Designing a minibinder for hydrogenase 2 maturation protease

The target is hydrogenase 2 maturation protease, an enzyme that trims the large subunit of a hydrogenase. The site considered here consists of loops together with parts of helices and a strand.

Target sequence: MSARILVAGIGNIFLGDDGFGSEVVRQTDLPQEDSGVRVTDYGIRGMHLAYDLLEGWDTLVLVDAVPNRGKPGTLHVFQADHESWSEAAGLDAHGMDPAEVFASLHALGGSPPYTVVVGCEAGSVDEGMGLTEPVAEAVPRAARAVKEIVAALQTPASTESLREEC

Starting binder, 76 residues: NPFAGLLLDVRADGRRFTARVPPDALVVRGPGNRVTVYFMVETDDGYDLPVRARVDDARDPGRLRVVRAALYPRRQ

Predicted structure:
Amino acid sequence: MSARILVAGIGNIFLGDDGFGSEVVRQTDLPQEDSGVRVTDYGIRGMHLAYDLLEGWDTLVLVDAVPNRGKPGTLHVFQADHESWSEAAGLDAHGMDPAEVFASLHALGGSPPYTVVVGCEAGSVDEGMGLTEPVAEAVPRAARAVKEIVAALQTPASTESLREEC
Amino acid sequence: NPFAGLLLDVRADGRRFTARVPPDALVVRGPGNRVTVYFMVETDDGYDLPVRARVDDARDPGRLRVVRAALYPRRQ
Repeated sequence: MSARILVAGIGNIFLGDDGFGSEVVRQTDLPQEDSGVRVTDYGIRGMHLAYDLLEGWDTLVLVDAVPNRGKPGTLHVFQADHESWSEAAGLDAHGMDPAEVFASLHALGGSPPYTVVVGCEAGSVDEGMGLTEPVAEAVPRAARAVKEIVAALQTPASTESLREEC
Repeated sequence: NPFAGLLLDVRADGRRFTARVPPDALVVRGPGNRVTVYFMVETDDGYDLPVRARVDDARDPGRLRVVRAALYPRRQ
């Protein structure tokens, strides 16, 4: 059985760079038919993401804006530590907060899967549609990173299989 | 959510929809009694319809009006 991978874009497209995750997943072209991969823009629908996570996913790839550390448009790819997630919670206290999604998942009786975050430092989250230039320029790079992560997660442990040749 | 169930006339990309505010809409309070409501609904023909709506006074929820909407093909 292939790994089951959920690629989730989150954020509020009406709050500037908080629309990053939504824009990335809408530009991410991945084969989804019979591949075990689902690519979905959840926007601000955190309960929908929590419900979908009950479906037994092996990996969540979460695409989201992260706090500005001085270089808007900078991409960060990291594994989420769900035990300390709320202490390291990201930029967006006014939109869909990943910590709130995982809390909802727990309340529903589920557990988060292995989670990789593809985050982009936001420049502006002021009211308005559209990404700032540095964040907009990061979108295709993030889409490529997502595709590379998914491809790596779908690769079986073929090195060990090859070494077992008789 | 005091706005859940309200019907809004939404225009996006030359199309017109009647959208019901879902129970999970995001309600953000602004100055005074102003409220901004964000939600996203799915159309029957496979589009996502994100909506930003606003009312100047939350005590009049029936005056909620669409400020902006978008229409996207539902990605995959």

All structures and outcomes here are computed, and none has been checked by experiment. Each round makes one binder mutation in the parent sequence, the best design so far.

1. What happens with arginine in place of Met40, a strand 4 residue with no assignable contacts because the starting binder has no reliable placement? Predicted binding is weaker. The variant cannot be placed either, so contacts offer no explanation.

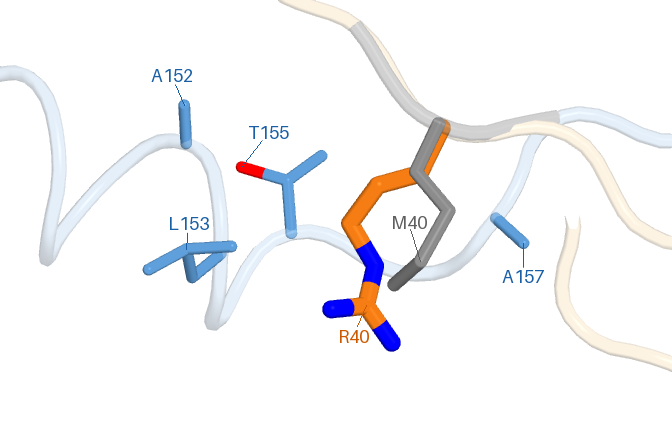
Arginine (orange) in place of Met40 (gray), with the parent overlaid on the variant's pose and target Ala152, Leu153, Thr155 and Ala157 in blue. These views use one predicted model apiece and draw its polar contacts as dashes; the text counts only contacts that most of the models share.

2. How does the binder fare with tryptophan in place of Arg52, on strand 5, whose partners are likewise unknown? The mutation is disfavored by the calculation. The binding geometry remains uncertain, and so does the cause.

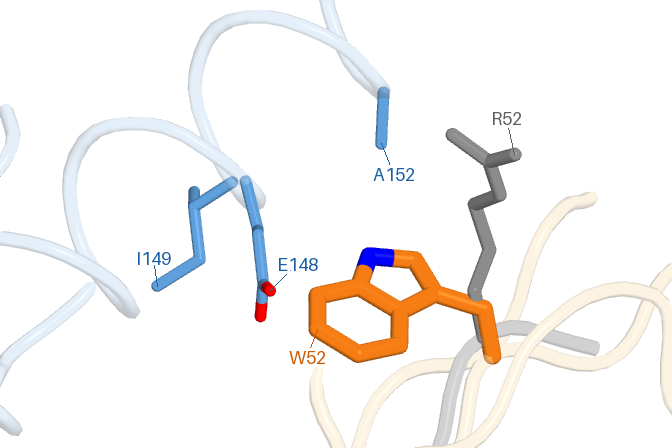
Tryptophan in place of Arg52, overlaid in the variant's pose, with target Glu148, Ile149 and Ala152.

3. What follows from arginine in place of Tyr72, on strand 6, also without defined contacts? Predicted affinity increases, and this becomes the parent sequence. The binder now docks convincingly: Arg72 rests against target Ile13 and Arg26, hydrogen-bonds to Ser22, and forms salt bridges with Glu23 and Asp41. These polar pairings probably anchor it, outweighing repulsion from Arg26.

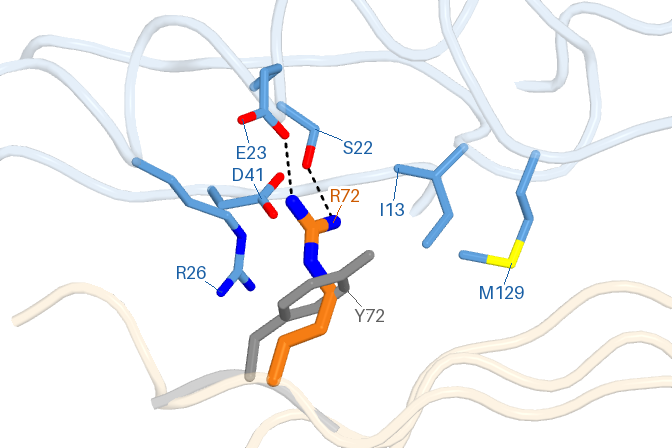
Arginine in place of Tyr72, with target Ile13, Ser22, Glu23, Arg26 and Asp41.

4. What about glutamate in place of Arg68, which lies on strand 6 against target Phe14 and Met129? Computed binding goes up, and the mutation is carried forward. Glutamate touches the same residues, so the gain may reflect charge more than packing.

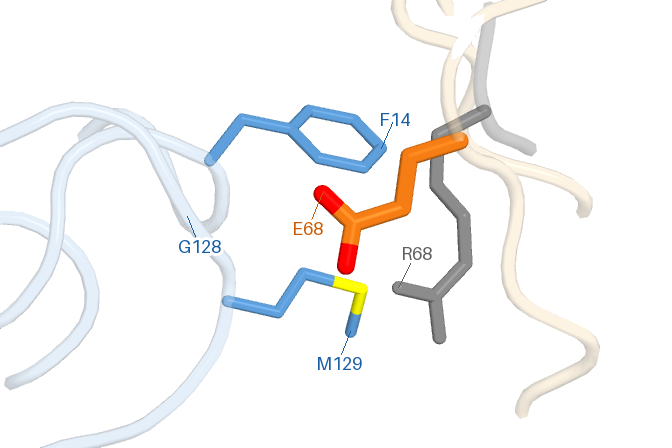
Glutamate in place of Arg68, with target Phe14, Gly128 and Met129.

5. How does leucine in place of Glu68 suit those same target neighbors, Phe14 and Met129? Predicted affinity decreases sharply, so glutamate stays. Leucine keeps both contacts, which leaves the loss unexplained, though it suggests that glutamate offers more than the removal of a positive charge.

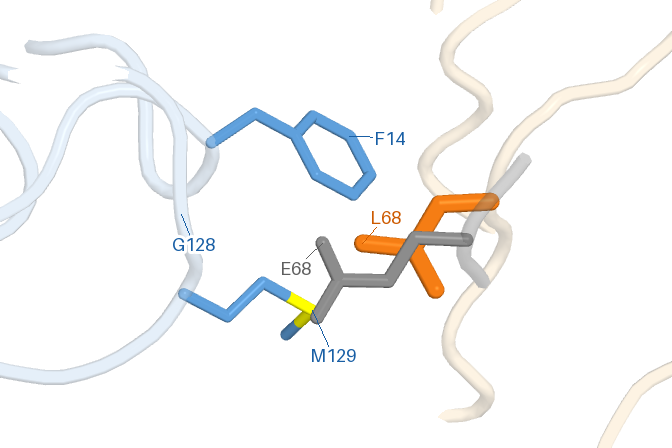
Leucine in place of Glu68, with target Phe14, Gly128 and Met129.

6. What is the effect of leucine in place of Glu42, a strand 4 residue salt-bridged to target Arg45? The variant is inferior by the score. Leucine only grazes Arg45, and losing the charge pair with nothing in return is the likely cost.

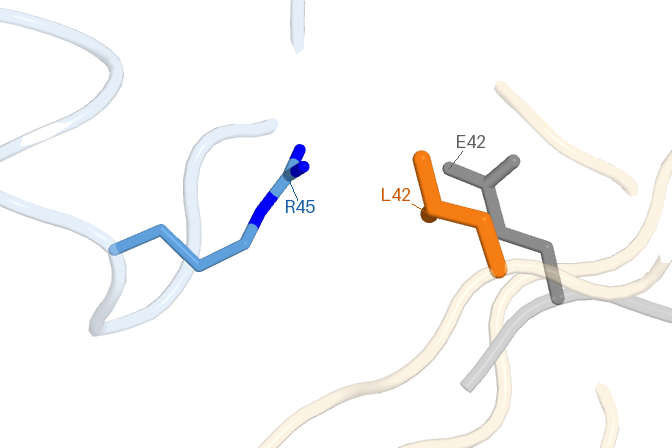
Leucine in place of Glu42, with target Arg45.

7. What comes of valine in place of Ala70, which meets target Met129 from strand 6? Predicted binding is about the same, and the parent sequence keeps alanine. Valine also meets Met129, while binder Leu26 loses contact with target Ile44. The extra bulk seems to bring no net benefit.

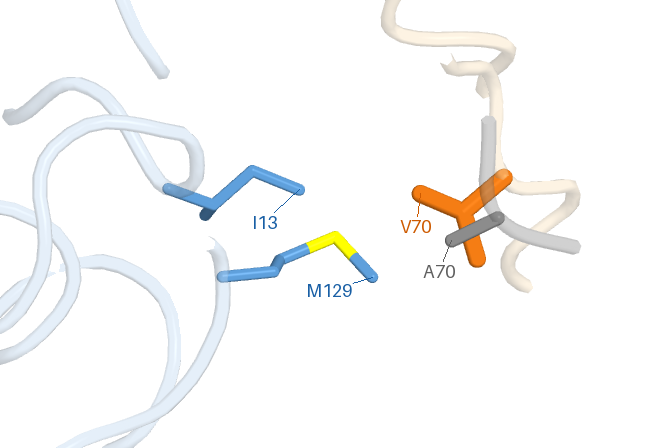
Valine in place of Ala70, with target Ile13 and Met129.

8. What happens with phenylalanine in place of Arg52, which now lies against target Phe14 and forms a salt bridge with Glu127? Computed binding goes down steeply. The binder no longer has a dependable docking position, perhaps because a rigid ring cannot fit where a flexible chain did.

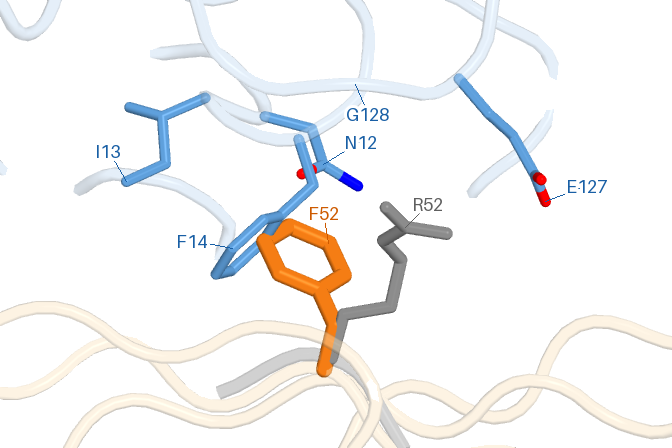
Phenylalanine in place of Arg52, overlaid in the parent's pose, with target Asn12, Ile13, Phe14 and Glu127.

9. How does isoleucine in place of Arg52 compare, at the same spot beside target Phe14 and Glu127? It is strongly disfavored by the calculation. Isoleucine touches both, plus Gly128 and Met129, but the interface shifts. Binder Tyr38 trades target Asn12 for Glu127, and binder Pro50 reaches target Met129, while binder Glu42 and Glu68 lose target Arg45 and Phe14, respectively. Branching near the backbone may force this rearrangement.

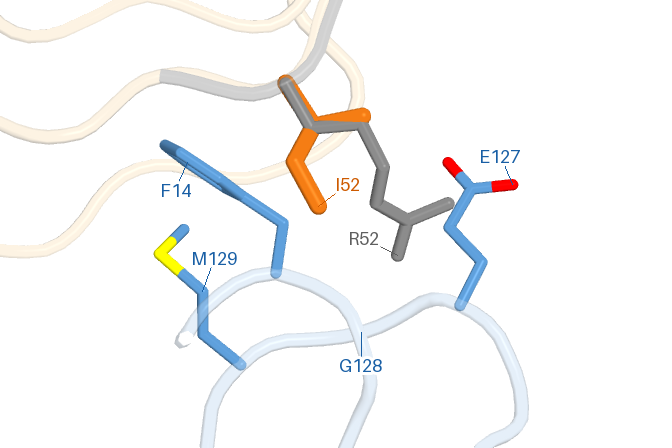
Isoleucine in place of Arg52, overlaid in the variant's pose, with target Phe14, Glu127, Gly128 and Met129.

10. What about valine in place of Pro50, a strand 5 residue nestled against target Ile13 and Phe14? Predicted affinity decreases. Valine has the same partners, so the difference may lie in the shape of proline's ring or its restraint on the backbone.

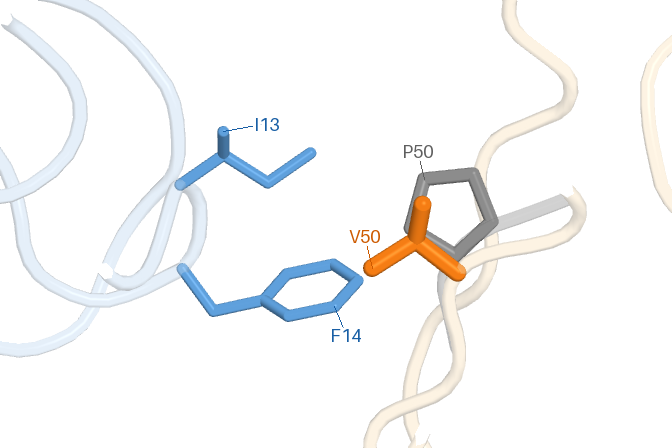
Valine in place of Pro50, with target Ile13 and Phe14.

11. What results from leucine in place of Arg72, which in this parent sequence engages target Ile13, Ser22, Glu23 and Arg26? Predicted binding is weaker. The binder docks differently, with leucine against target Phe14. Leucine can form neither the hydrogen bond nor the salt bridge that probably set the earlier orientation.

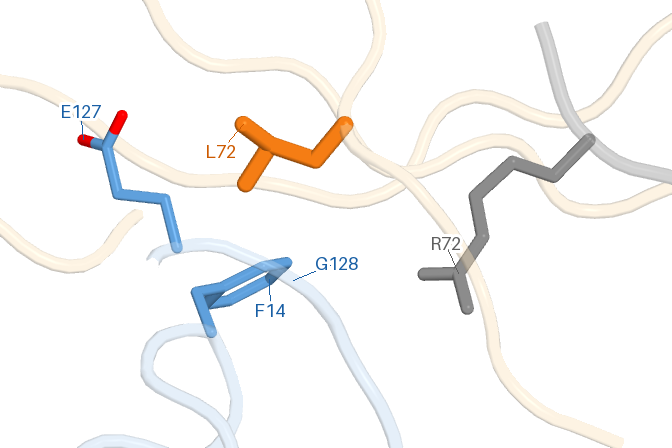
Leucine in place of Arg72, overlaid in the variant's pose, with target Phe14, Glu127 and Gly128.

12. How does the design respond to valine in place of Arg54, on strand 5 and salt-bridged to target Glu127? Computed binding is essentially unchanged, and arginine is retained. Valine makes no persistent contact with the target, suggesting that this bridge contributes little.

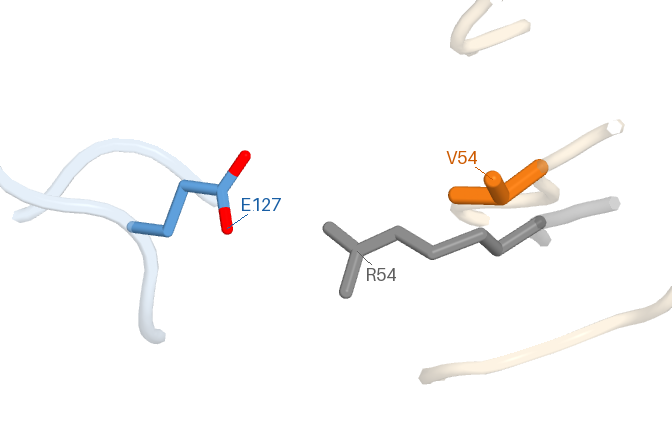
Valine in place of Arg54, with target Glu127.

13. What is the effect of glutamate in place of Arg74, a loop residue that just brushes target Arg26? The variant is inferior by the score. Despite its complementary charge, glutamate also only skims Arg26, and binder Glu42 loses its salt bridge to target Arg45, which may contribute to the decline.

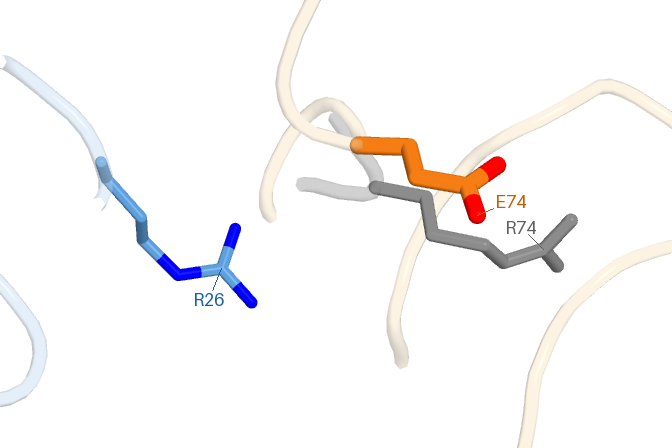
Glutamate in place of Arg74, with target Arg26.

14. What comes of methionine in place of Arg52, the neighbor of target Phe14 and charge partner of Glu127? Predicted affinity increases greatly, and this becomes the parent sequence. Methionine lies against both residues without the salt bridge, and the bridge from binder Glu42 to target Arg45 also disappears. Unbranched and flexible like arginine, methionine may fit where phenylalanine and isoleucine do not, while avoiding the cost of partly burying a charge.

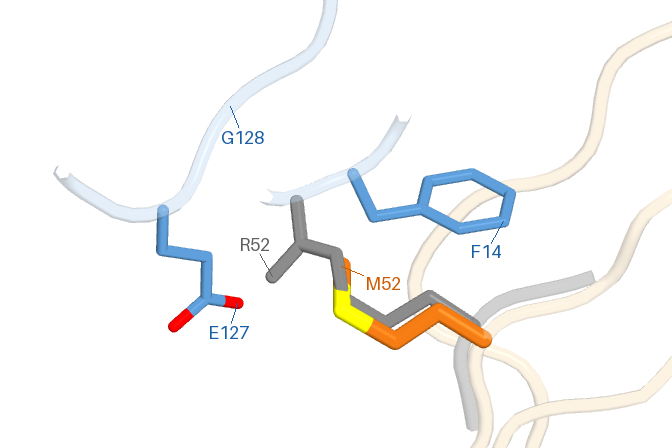
Methionine in place of Arg52, with target Phe14, Glu127 and Gly128.

15. What happens with asparagine in place of Val51, a strand 5 residue in marginal contact with target Phe14? Predicted binding is far weaker, so valine stays. The variant cannot be placed reliably. Valine suits strands better than asparagine does, so it may support the structure that presents binder Pro50 and Met52.

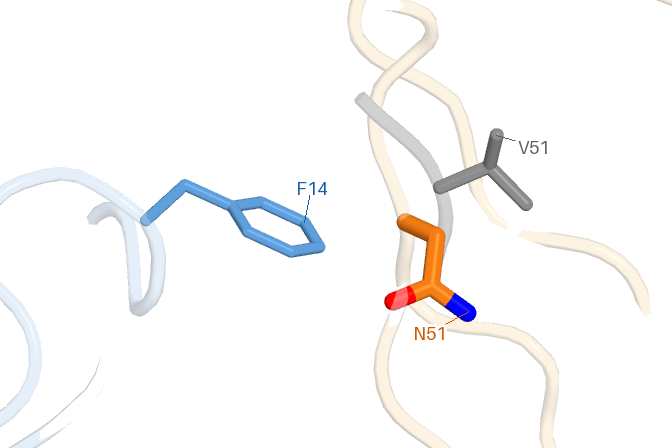
Asparagine in place of Val51, overlaid in the parent's pose, with target Phe14.

The best design comes from round 14 and carries Met52, Glu68 and Arg72. Its interface is modelled with confidence, and its predicted binding is far stronger than that of the starting binder.

Final sequence: NPFAGLLLDVRADGRRFTARVPPDALVVRGPGNRVTVYFMVETDDGYDLPVMARVDDARDPGRLRVVEAALRPRRQ

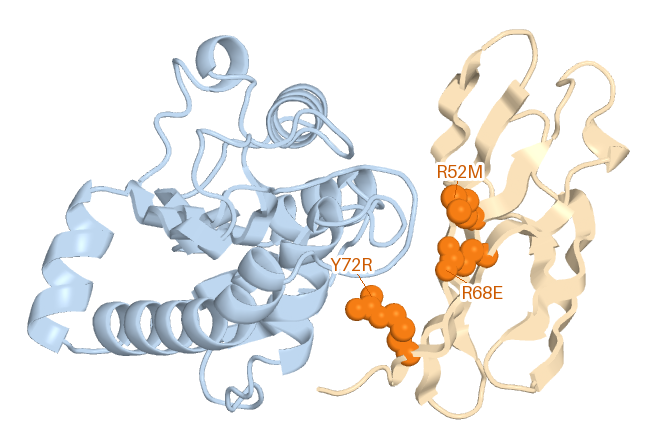
The final complex, with the target pale blue, the binder pale orange and the side chains that differ from the start as orange spheres.

For this target, the predictions favor a binder whose strands cover the nonpolar loop residues Ile13, Phe14 and Met129, with a polar anchor alongside. The preferred anchor is arginine at binder position 72, reaching target Ser22, Glu23 and Asp41. Around target Phe14, they favor flexible, uncharged methionine at binder position 52, glutamate at 68 and proline at 50, with valine at 51 as a likely support. Binder Asp24, Leu26, Tyr38, Asp48 and Pro73 add modelled contacts whose importance is untested.

The calculations argue against aromatic rings or isoleucine at binder position 52, asparagine at 51, valine at 50, glutamate at 74, and leucine at 42, 68 or 72. Positions 54 and 70 each tolerate valine. Adding a hydrophobic side chain is not enough to raise predicted affinity here, since its shape and the residue it displaces both appear to matter.